Interviewer: What chemical problem does this site pose for a binder?

Designer: It mixes three surfaces. A greasy patch, formed by helix and strand side chains, wants well-fitted hydrophobic groups. Next to it are charged residues, both acidic and basic, which need partners of opposite charge or at least no clash. Then there is a strand whose backbone can hydrogen-bond with a binder loop.

Interviewer: The target is a DNA-binding transcriptional regulator of the Lrp family, from Gammaproteobacteria, and the binder is a nanobody. Here are the starting sequences.
Target: MPINLDKTDLAILRALQDDGRMTNAELAEKVHLSPTPCLRRIKRLEQAGVIDHYTAEINRSLVGIEISAFVFVQLQRNSKENAAQFERAVEQLNEVQECFVVTGSYDYMLSVATRNLASYDRFIKEKLGDIETVAKVDTTIVLNQVKSRRQLPL
Starting nanobody: QVQLQESGGGLVQAGGSLRLSCAASRSLDDFNSLNWYRQPPGMQRELVATIINNVAILYADSVKGRFTISRDRARNTVYLQMNSLKPEDTGVYYCNAYYGKASPKGRKDYWGQGTQVTVSS

Co-folded model of the target and the binder:
């Protein structure tokens, strides 16, 4: 643990995970603090990097993102040079939401979102396919998102 | 090496139906995806229907509700049932099987020769 978190710090983090736009007054009331000590704790958590940043979660279907997939990638050779080249290429692909180094038969797992079938096909066949070091690609289409809990179990 | 052979194209009046077939020279289970593309006159080839990992079926918006992709594993054949055809559906239809695996020379896409579909108004 890089810093010590007490029960009140954890309560603050839990509340903010549920509603990042909660006002300081609302949060202070929820965690049984007055506003000043509550704000002091939030600033400490931000400065320490425990709260990394604030962002919005967007409903994919309402903005026309219709396809979600997990894409597994194996490199021709998993050397440091090939890994760096692949990772630099992936950084430029807006369709890739996440890229993980994984164990097993593949070197990477990508979380991918595209607007429609045409953009999906172009991503797989052209954008990912243009990366020289890629040896094998295996795609799994998300049929249904049964659970979408992104909050950490604090 | 995989050979794909399309059949079932032809001339049909708007509102009509056609069923395209694509016979594969080996098991359909070997492929990550089985696909139908079309190339309208003067335009680029576009993916219209796909079966991914033998279970996920996706369609281009322009054909949803009118086209149905299916397969017969015993006959190593992929089908495209095209109903309520429109003149905009005119084009050369290609069967495609995507391996997703590299050979020493790269990934393997296998394509049929294409079959012409013409929808008259």
């Amino acid at each position: 643990m890089p810093i010590n978190l007490d029960k009140t710090d954890l309560a603050i983090l839990r509340a903010l995970q549920d509603d990042g736009r909660m006002t300081n007054a609302e949060l202070a009331e929820k965690v049984h603090l007055s506003p000043t000590p509550c704000l002091r704790r939030i600033k400490r958590l931000e400065q320490a990097g425990v709260i990394d940043h604030y962002t919005a979660e967007i409903n994919r279907s309402l903005v026309g993102i219709e396809i979600s997939a997990f894409v597994f990638v194996q490199l021709q050779r998993n050397s440091k040079e090939n890994a760096a080249q692949f990772e630099r290429a992936v950084e430029q692909l807006n369709e890739v939401q996440e890229c993980f180094v994984v164990t097993g038969s593949y070197d990477y797992m990508l979380s991918v979102a595209t607007r429609n079938l045409a953009s999906y096909d172009r991503f797989i066949k052209e954008k990912l396919g243009d990366i020289e070091t890629v040896a094998k690609v295996d795609t799994t289409i998300v049929l249904n998102q049964v659970k979408s809990r992104r909050q950490l179990p604090l | 090496q995989v050979q794909l052979q399309e059949s079932g194209g032809g001339l049909v009046q708007a509102g009509g139906s056609l069923r395209l077939s694509c016979a594969a020279s080996r098991s359909l289970d070997d492929f990550n995806s089985l696909n139908w593309y079309r190339q309208p006159p003067g335009m680029q080839r576009e993916l219209v229907a796909t079966i991914i990992n033998n279970v996920a079926i996706l369609y281009a918006d322009s054909v949803k509700g009118r086209f149905t992709i299916s397969r017969d594993r015993a006959r190593n054949t992929v089908y495209l049932q095209m109903n309520s055809l429109k003149p905009e559906d005119t084009g050369v239809y290609y069967c495609n099987a995507y391996y997703g695996k590299a050979s020493p020379k790269g990934r393997k896409d296998y394509w049929g020769q294409g079959t012409q579909v013409t929808v008259s108004s």

Designer: Residues are numbered sequentially along each chain, not by an antibody scheme. Structures and binding effects alike are computed, not measured, and may be wrong.

Interviewer: The starting nanobody is the first template. What happens with N32->M/I52->K, in CDR1 and CDR2?

Designer: This variant is predicted to bind much more weakly, so the template stays. In the template, N32 hydrogen-bonds to the target's D138 and to the backbone of T139, while I52 packs against Y120 and I141. With both edits, the model finds no reliable placement. Methionine can't replace asparagine's hydrogen bonds, and lysine brings charge to a greasy spot; either could be to blame.

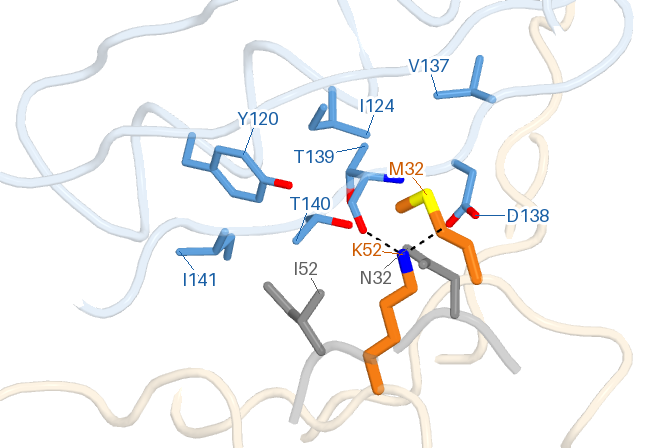
N32->M and I52->K, with target residues including Y120, D138, T139 and I141; old side chains are gray, new ones orange and the target's blue. Only one of the repeated predictions is pictured each time, with dashes for its possible hydrogen bonds; the text goes by what most predictions agree on, which may be fewer bonds.

Interviewer: Next, L58->D, also in CDR2.

Designer: The edit is predicted to diminish binding severely, and it isn't kept. L58 rests on the target's L117 and I141, but D58 has no dependable pose. The likely reason is that a negative charge is poorly suited to a hydrophobic pocket.

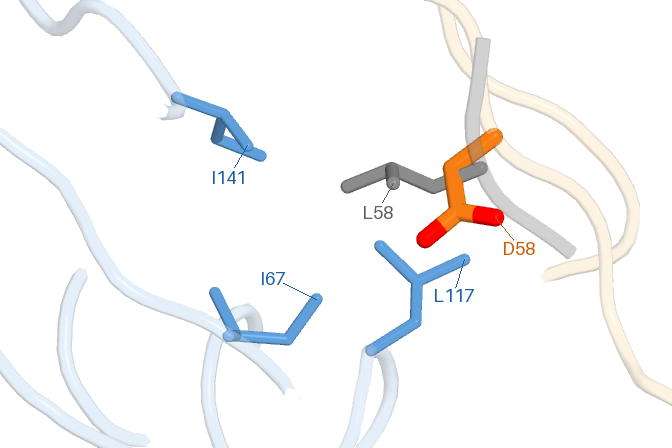
L58->D beside the target's I67, L117 and I141.

Interviewer: Now two edits in CDR3: Y99->D/K101->Y. Y99 has no steady contact, and K101 lies against the target's K136.

Designer: Together they are predicted to boost binding, and both carry forward into a new template. Y101 now hydrogen-bonds to and packs against D138, and P104 gains contact with Q76. D99 still touches nothing steadily. Moving a positive charge away from K136 may help, but the pair is never split, so neither edit can claim the credit.

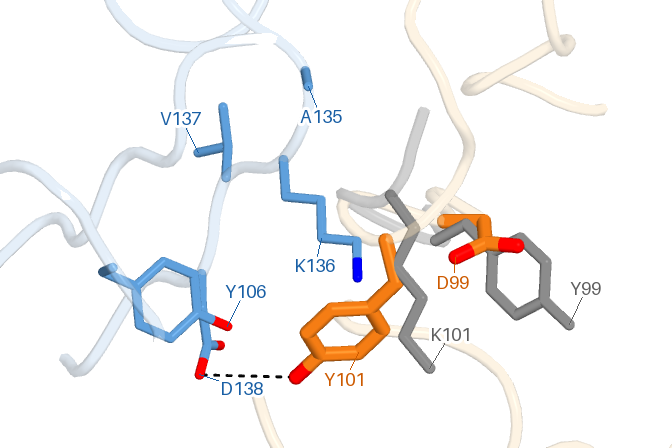
Y99->D and K101->Y, with the target's K136, V137 and D138 among the residues drawn.

Interviewer: Y98, in CDR3, packs on I124 and K125. What does Y98->P do?

Designer: It is predicted to weaken binding greatly, leaving the template as it was. P98 only grazes K125. New polar contacts appear, N96 with K125 and K105 with E132, yet Y101 loses D138 and Y37 loses its hydrogen bond to K125. Proline probably offers too little surface to replace the aromatic ring.

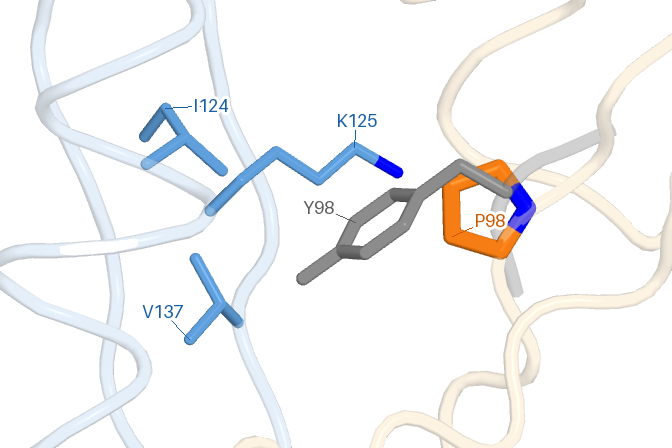
Y98->P near the target's I124, K125 and V137.

Interviewer: And N35->E/Y59->K? N35 is in CDR1, close to K125; Y59 is in CDR2, close to L117.

Designer: Binding is predicted to be far weaker, and neither edit is adopted. Both original residues make only light contact, and the variant has no trustworthy pose. Those contacts don't explain so large a loss, nor show which edit causes it.

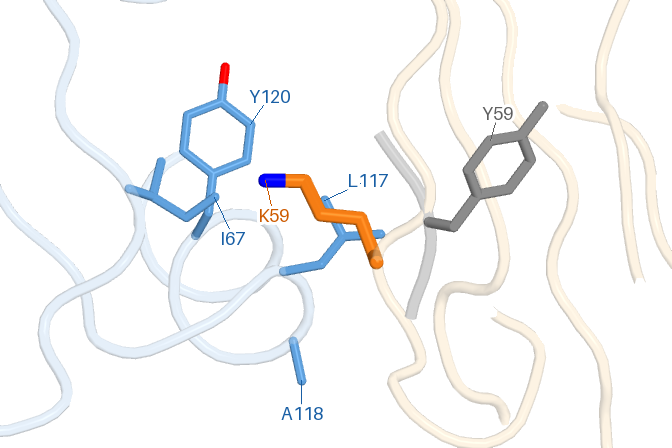
Y59->K laid onto the earlier design's pose, near the target's L117 and Y120.

Interviewer: V55->A trims a CDR2 side chain that lightly touches L143.

Designer: Predicted binding is essentially unchanged, and the template keeps V55. A55 loses the faint touch on L143, which presumably contributes little.

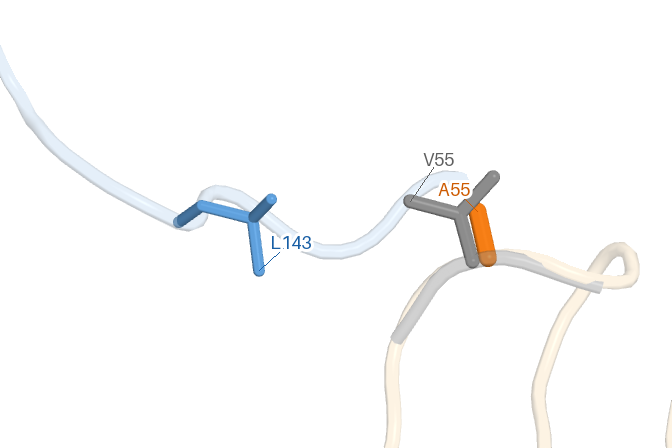
V55->A beside the target's L143.

Interviewer: What about T50->W/S103->V? T50 lies near L117 from CDR2, S103 near A135 from CDR3.

Designer: This variant is predicted to bind much more weakly, so it is set aside. Neither original residue does more than brush the target, and neither replacement is placed reliably. Tryptophan's bulk may not fit at position 50, but the edits aren't separated.

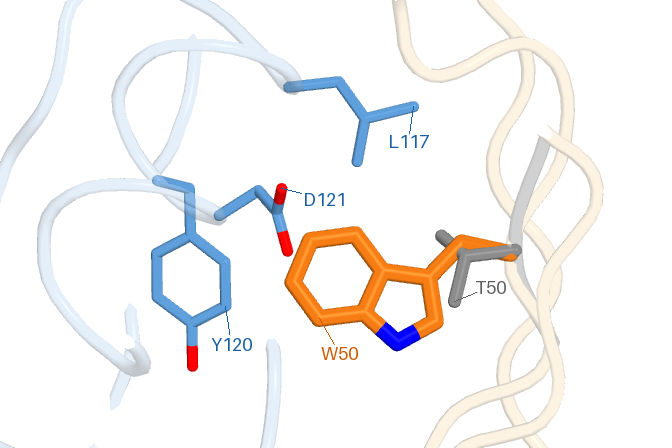
T50->W near the target's L117, Y120 and D121.

Interviewer: Then L58->V/D109->L. In the current template L58 packs on I67, L117 and I141, while D109, in CDR3, forms a salt bridge with K125.

Designer: The pair is predicted to diminish binding sharply, and the template stands. V58 keeps L117 and I141 but loses I67, and A56 loses I141. L109 still packs on K125, without the salt bridge. Losing that charge pairing is a plausible cause, though the smaller side chain at 58 could share the blame.

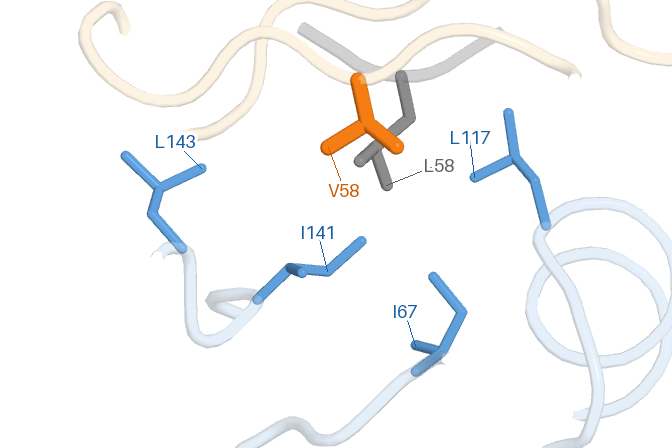
L58->V with the target's I67, L117 and I141.

Interviewer: Y59->I/Y98->I replaces two aromatic residues, one in CDR2 and one in CDR3.

Designer: A large loss of binding is predicted, and both tyrosines remain. Y98 had packed on I124 and K125, and Y59 had lain lightly on L117; now neither position has a confident placement. Isoleucine is greasy but not aromatic, which may matter at one site or both.

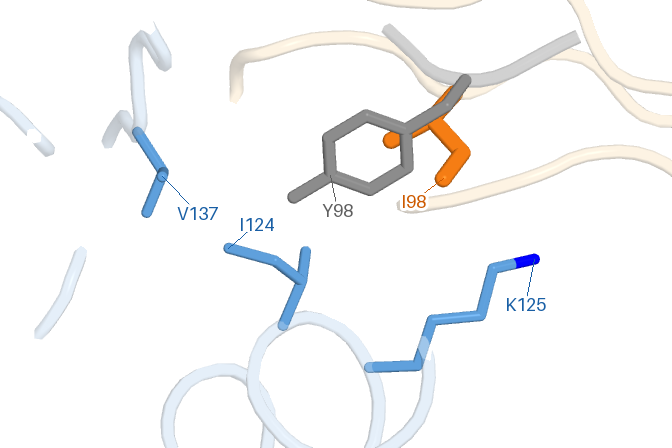
Y98->I near the target's I124, K125 and V137.

Interviewer: N96, early in CDR3, lies lightly against K125. What follows from N96->M?

Designer: It is predicted to bind more weakly than the template, which is retained. M96 still grazes K125, but the neighbors suffer: Y98 no longer packs on I124, and D109 loses its packing and salt bridge with K125. A polar residue seems to suit this charged corner better.

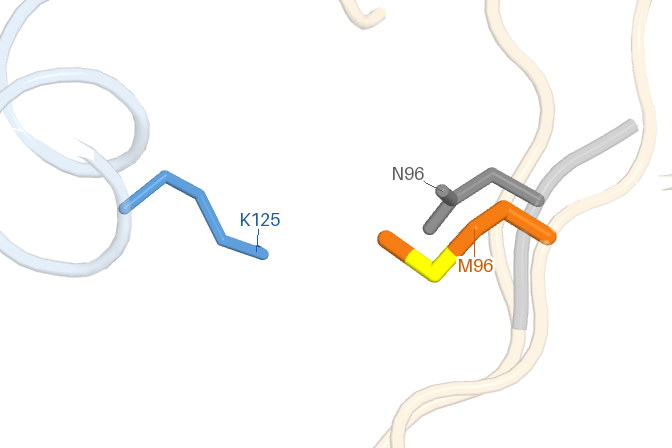
N96->M beside the target's K125.

Interviewer: L58->F keeps position 58 hydrophobic but makes it larger and aromatic.

Designer: Even so, binding is predicted to fall steeply, and L58 stays. The leucine's contacts with I67, L117 and I141 give way to a pose that can't be trusted. The ring may simply be too big for the pocket.

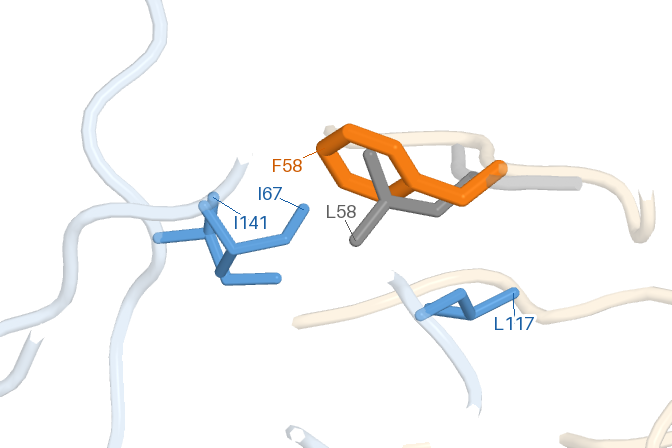
L58->F with the target's I67, L117 and I141.

Interviewer: R107, late in CDR3, has no steady target contact. What does R107->I do?

Designer: The edit is predicted to boost binding, and I107 joins the template. The contacts don't explain why: I107 has no steady contact either, and Y101 even loses its hydrogen bond to D138.

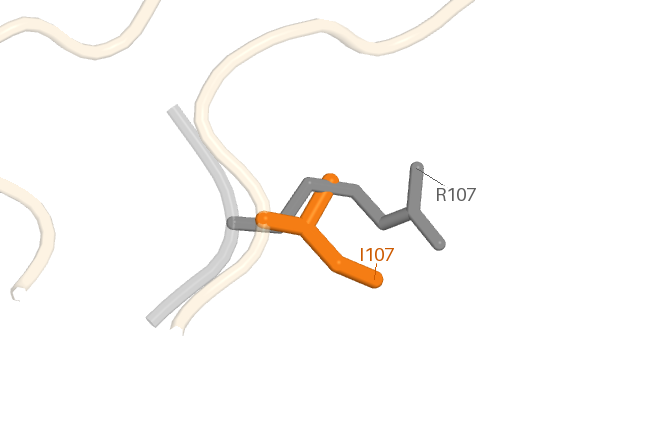
R107->I, with no target residue close enough to be drawn.

Interviewer: Next comes I52->M/K108->M. I52 packs on Y120 and I141, and K108, in CDR3, hydrogen-bonds to the backbone of A135.

Designer: The variant is predicted to bind more weakly, and neither edit is kept. M52 holds both of its contacts, but M108 makes none. A56 also loses I141, and Y98 loses K125. The missing hydrogen bond at 108 is a likely contributor, although position 52 isn't cleared.

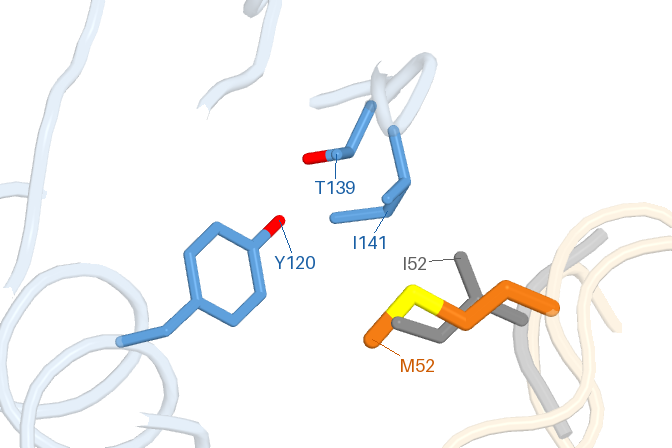
I52->M near the target's Y120, T139 and I141.

Interviewer: P104->A shrinks a CDR3 residue that packs on Q76 and A135.

Designer: No real change in binding is predicted, so P104 remains. A104 loses both contacts while Y101 regains its hydrogen bond to D138; one may offset the other.

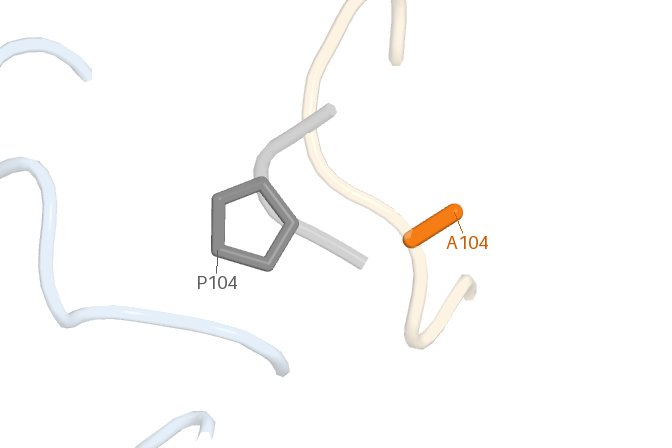
P104->A, with the old binder laid onto the new pose and no target residue close enough to be drawn.

Interviewer: G100->W/P104->Y puts two large side chains into CDR3. G100 pairs with V137, backbone to backbone.

Designer: Binding is predicted to be much weaker, and the template is unchanged. W100 touches plenty, from G129 and V134 through V137, but the backbone hydrogen bonding with V137 is gone, and Y104 has no steady contact. The bulk at 100 probably disturbs the strand pairing, though the second edit may add to the harm.

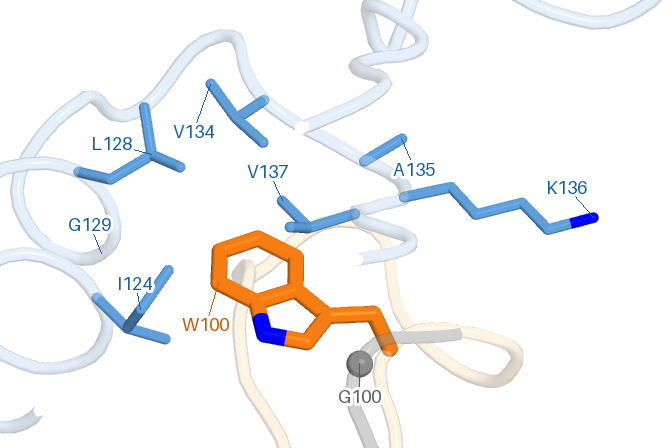
G100->W among target residues including G129, V134, K136 and V137.

Interviewer: Y59->Q now changes position 59 alone.

Designer: It is predicted to diminish binding, so Y59 is retained. Q59 touches L117 as lightly as before, and Y101 regains its hydrogen bond to D138, so the contacts don't account for the loss. The missing aromatic ring is one possible reason.

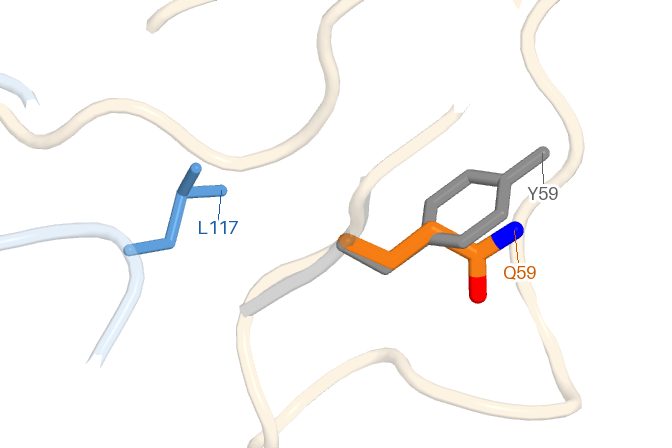
Y59->Q beside the target's L117.

Interviewer: And Y98->W, where one aromatic residue replaces another?

Designer: This variant is predicted to bind more tightly, and W98 enters the template. It keeps I124 and K125 and adds V137, while the backbone of A102 gains a hydrogen bond to Q76. The larger ring system likely covers more of the greasy surface.

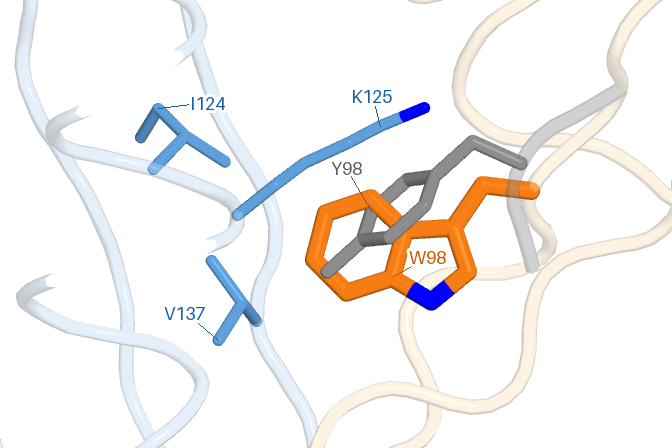
Y98->W with the target's I124, K125 and V137.

Interviewer: Where does that leave the design?

Designer: This last template is the best overall, predicted to bind far more tightly than the starting nanobody. It carries Y98->W, Y99->D, K101->Y and R107->I. In its modelled complex, Y101 packs on K136, and I107 now rests on K125 and G129. One blemish is that the binder's D61 sits near the target's E66, which has the same charge.
Final nanobody: QVQLQESGGGLVQAGGSLRLSCAASRSLDDFNSLNWYRQPPGMQRELVATIINNVAILYADSVKGRFTISRDRARNTVYLQMNSLKPEDTGVYYCNAWDGYASPKGIKDYWGQGTQVTVSS

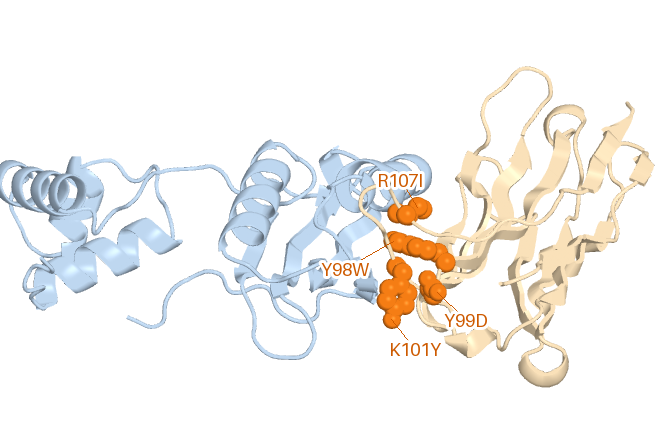
The whole final complex, with the target in pale blue, the binder in pale orange and the changed side chains as orange spheres.

Interviewer: So what does this target want from a binder?

Designer: The predictions favor leucine at 58, against L117 and I141: aspartate and phenylalanine each fail there alone, and valine fails alongside another edit. At 98 they favor a broad aromatic, with tryptophan ahead of tyrosine and proline poor. Tyrosine at 59 is also worth keeping, although its visible contact is slight.

Around K125, they favor asparagine at 96 and, less certainly, aspartate at 109. Along the strand, glycine at 100 appears to protect the backbone pairing, and K108 may help through A135; both were tested only in pairs. The same doubt covers N32 and I52, which look best left as a hydrogen-bonding and a greasy residue.

Y101 and D99 are favored together, and isoleucine is favored over arginine at 107. Positions 55 and 104 tolerate trimming to alanine. The things to avoid are charge in the greasy pocket, bulk where the fit is tight, and the loss of polar partners for K125.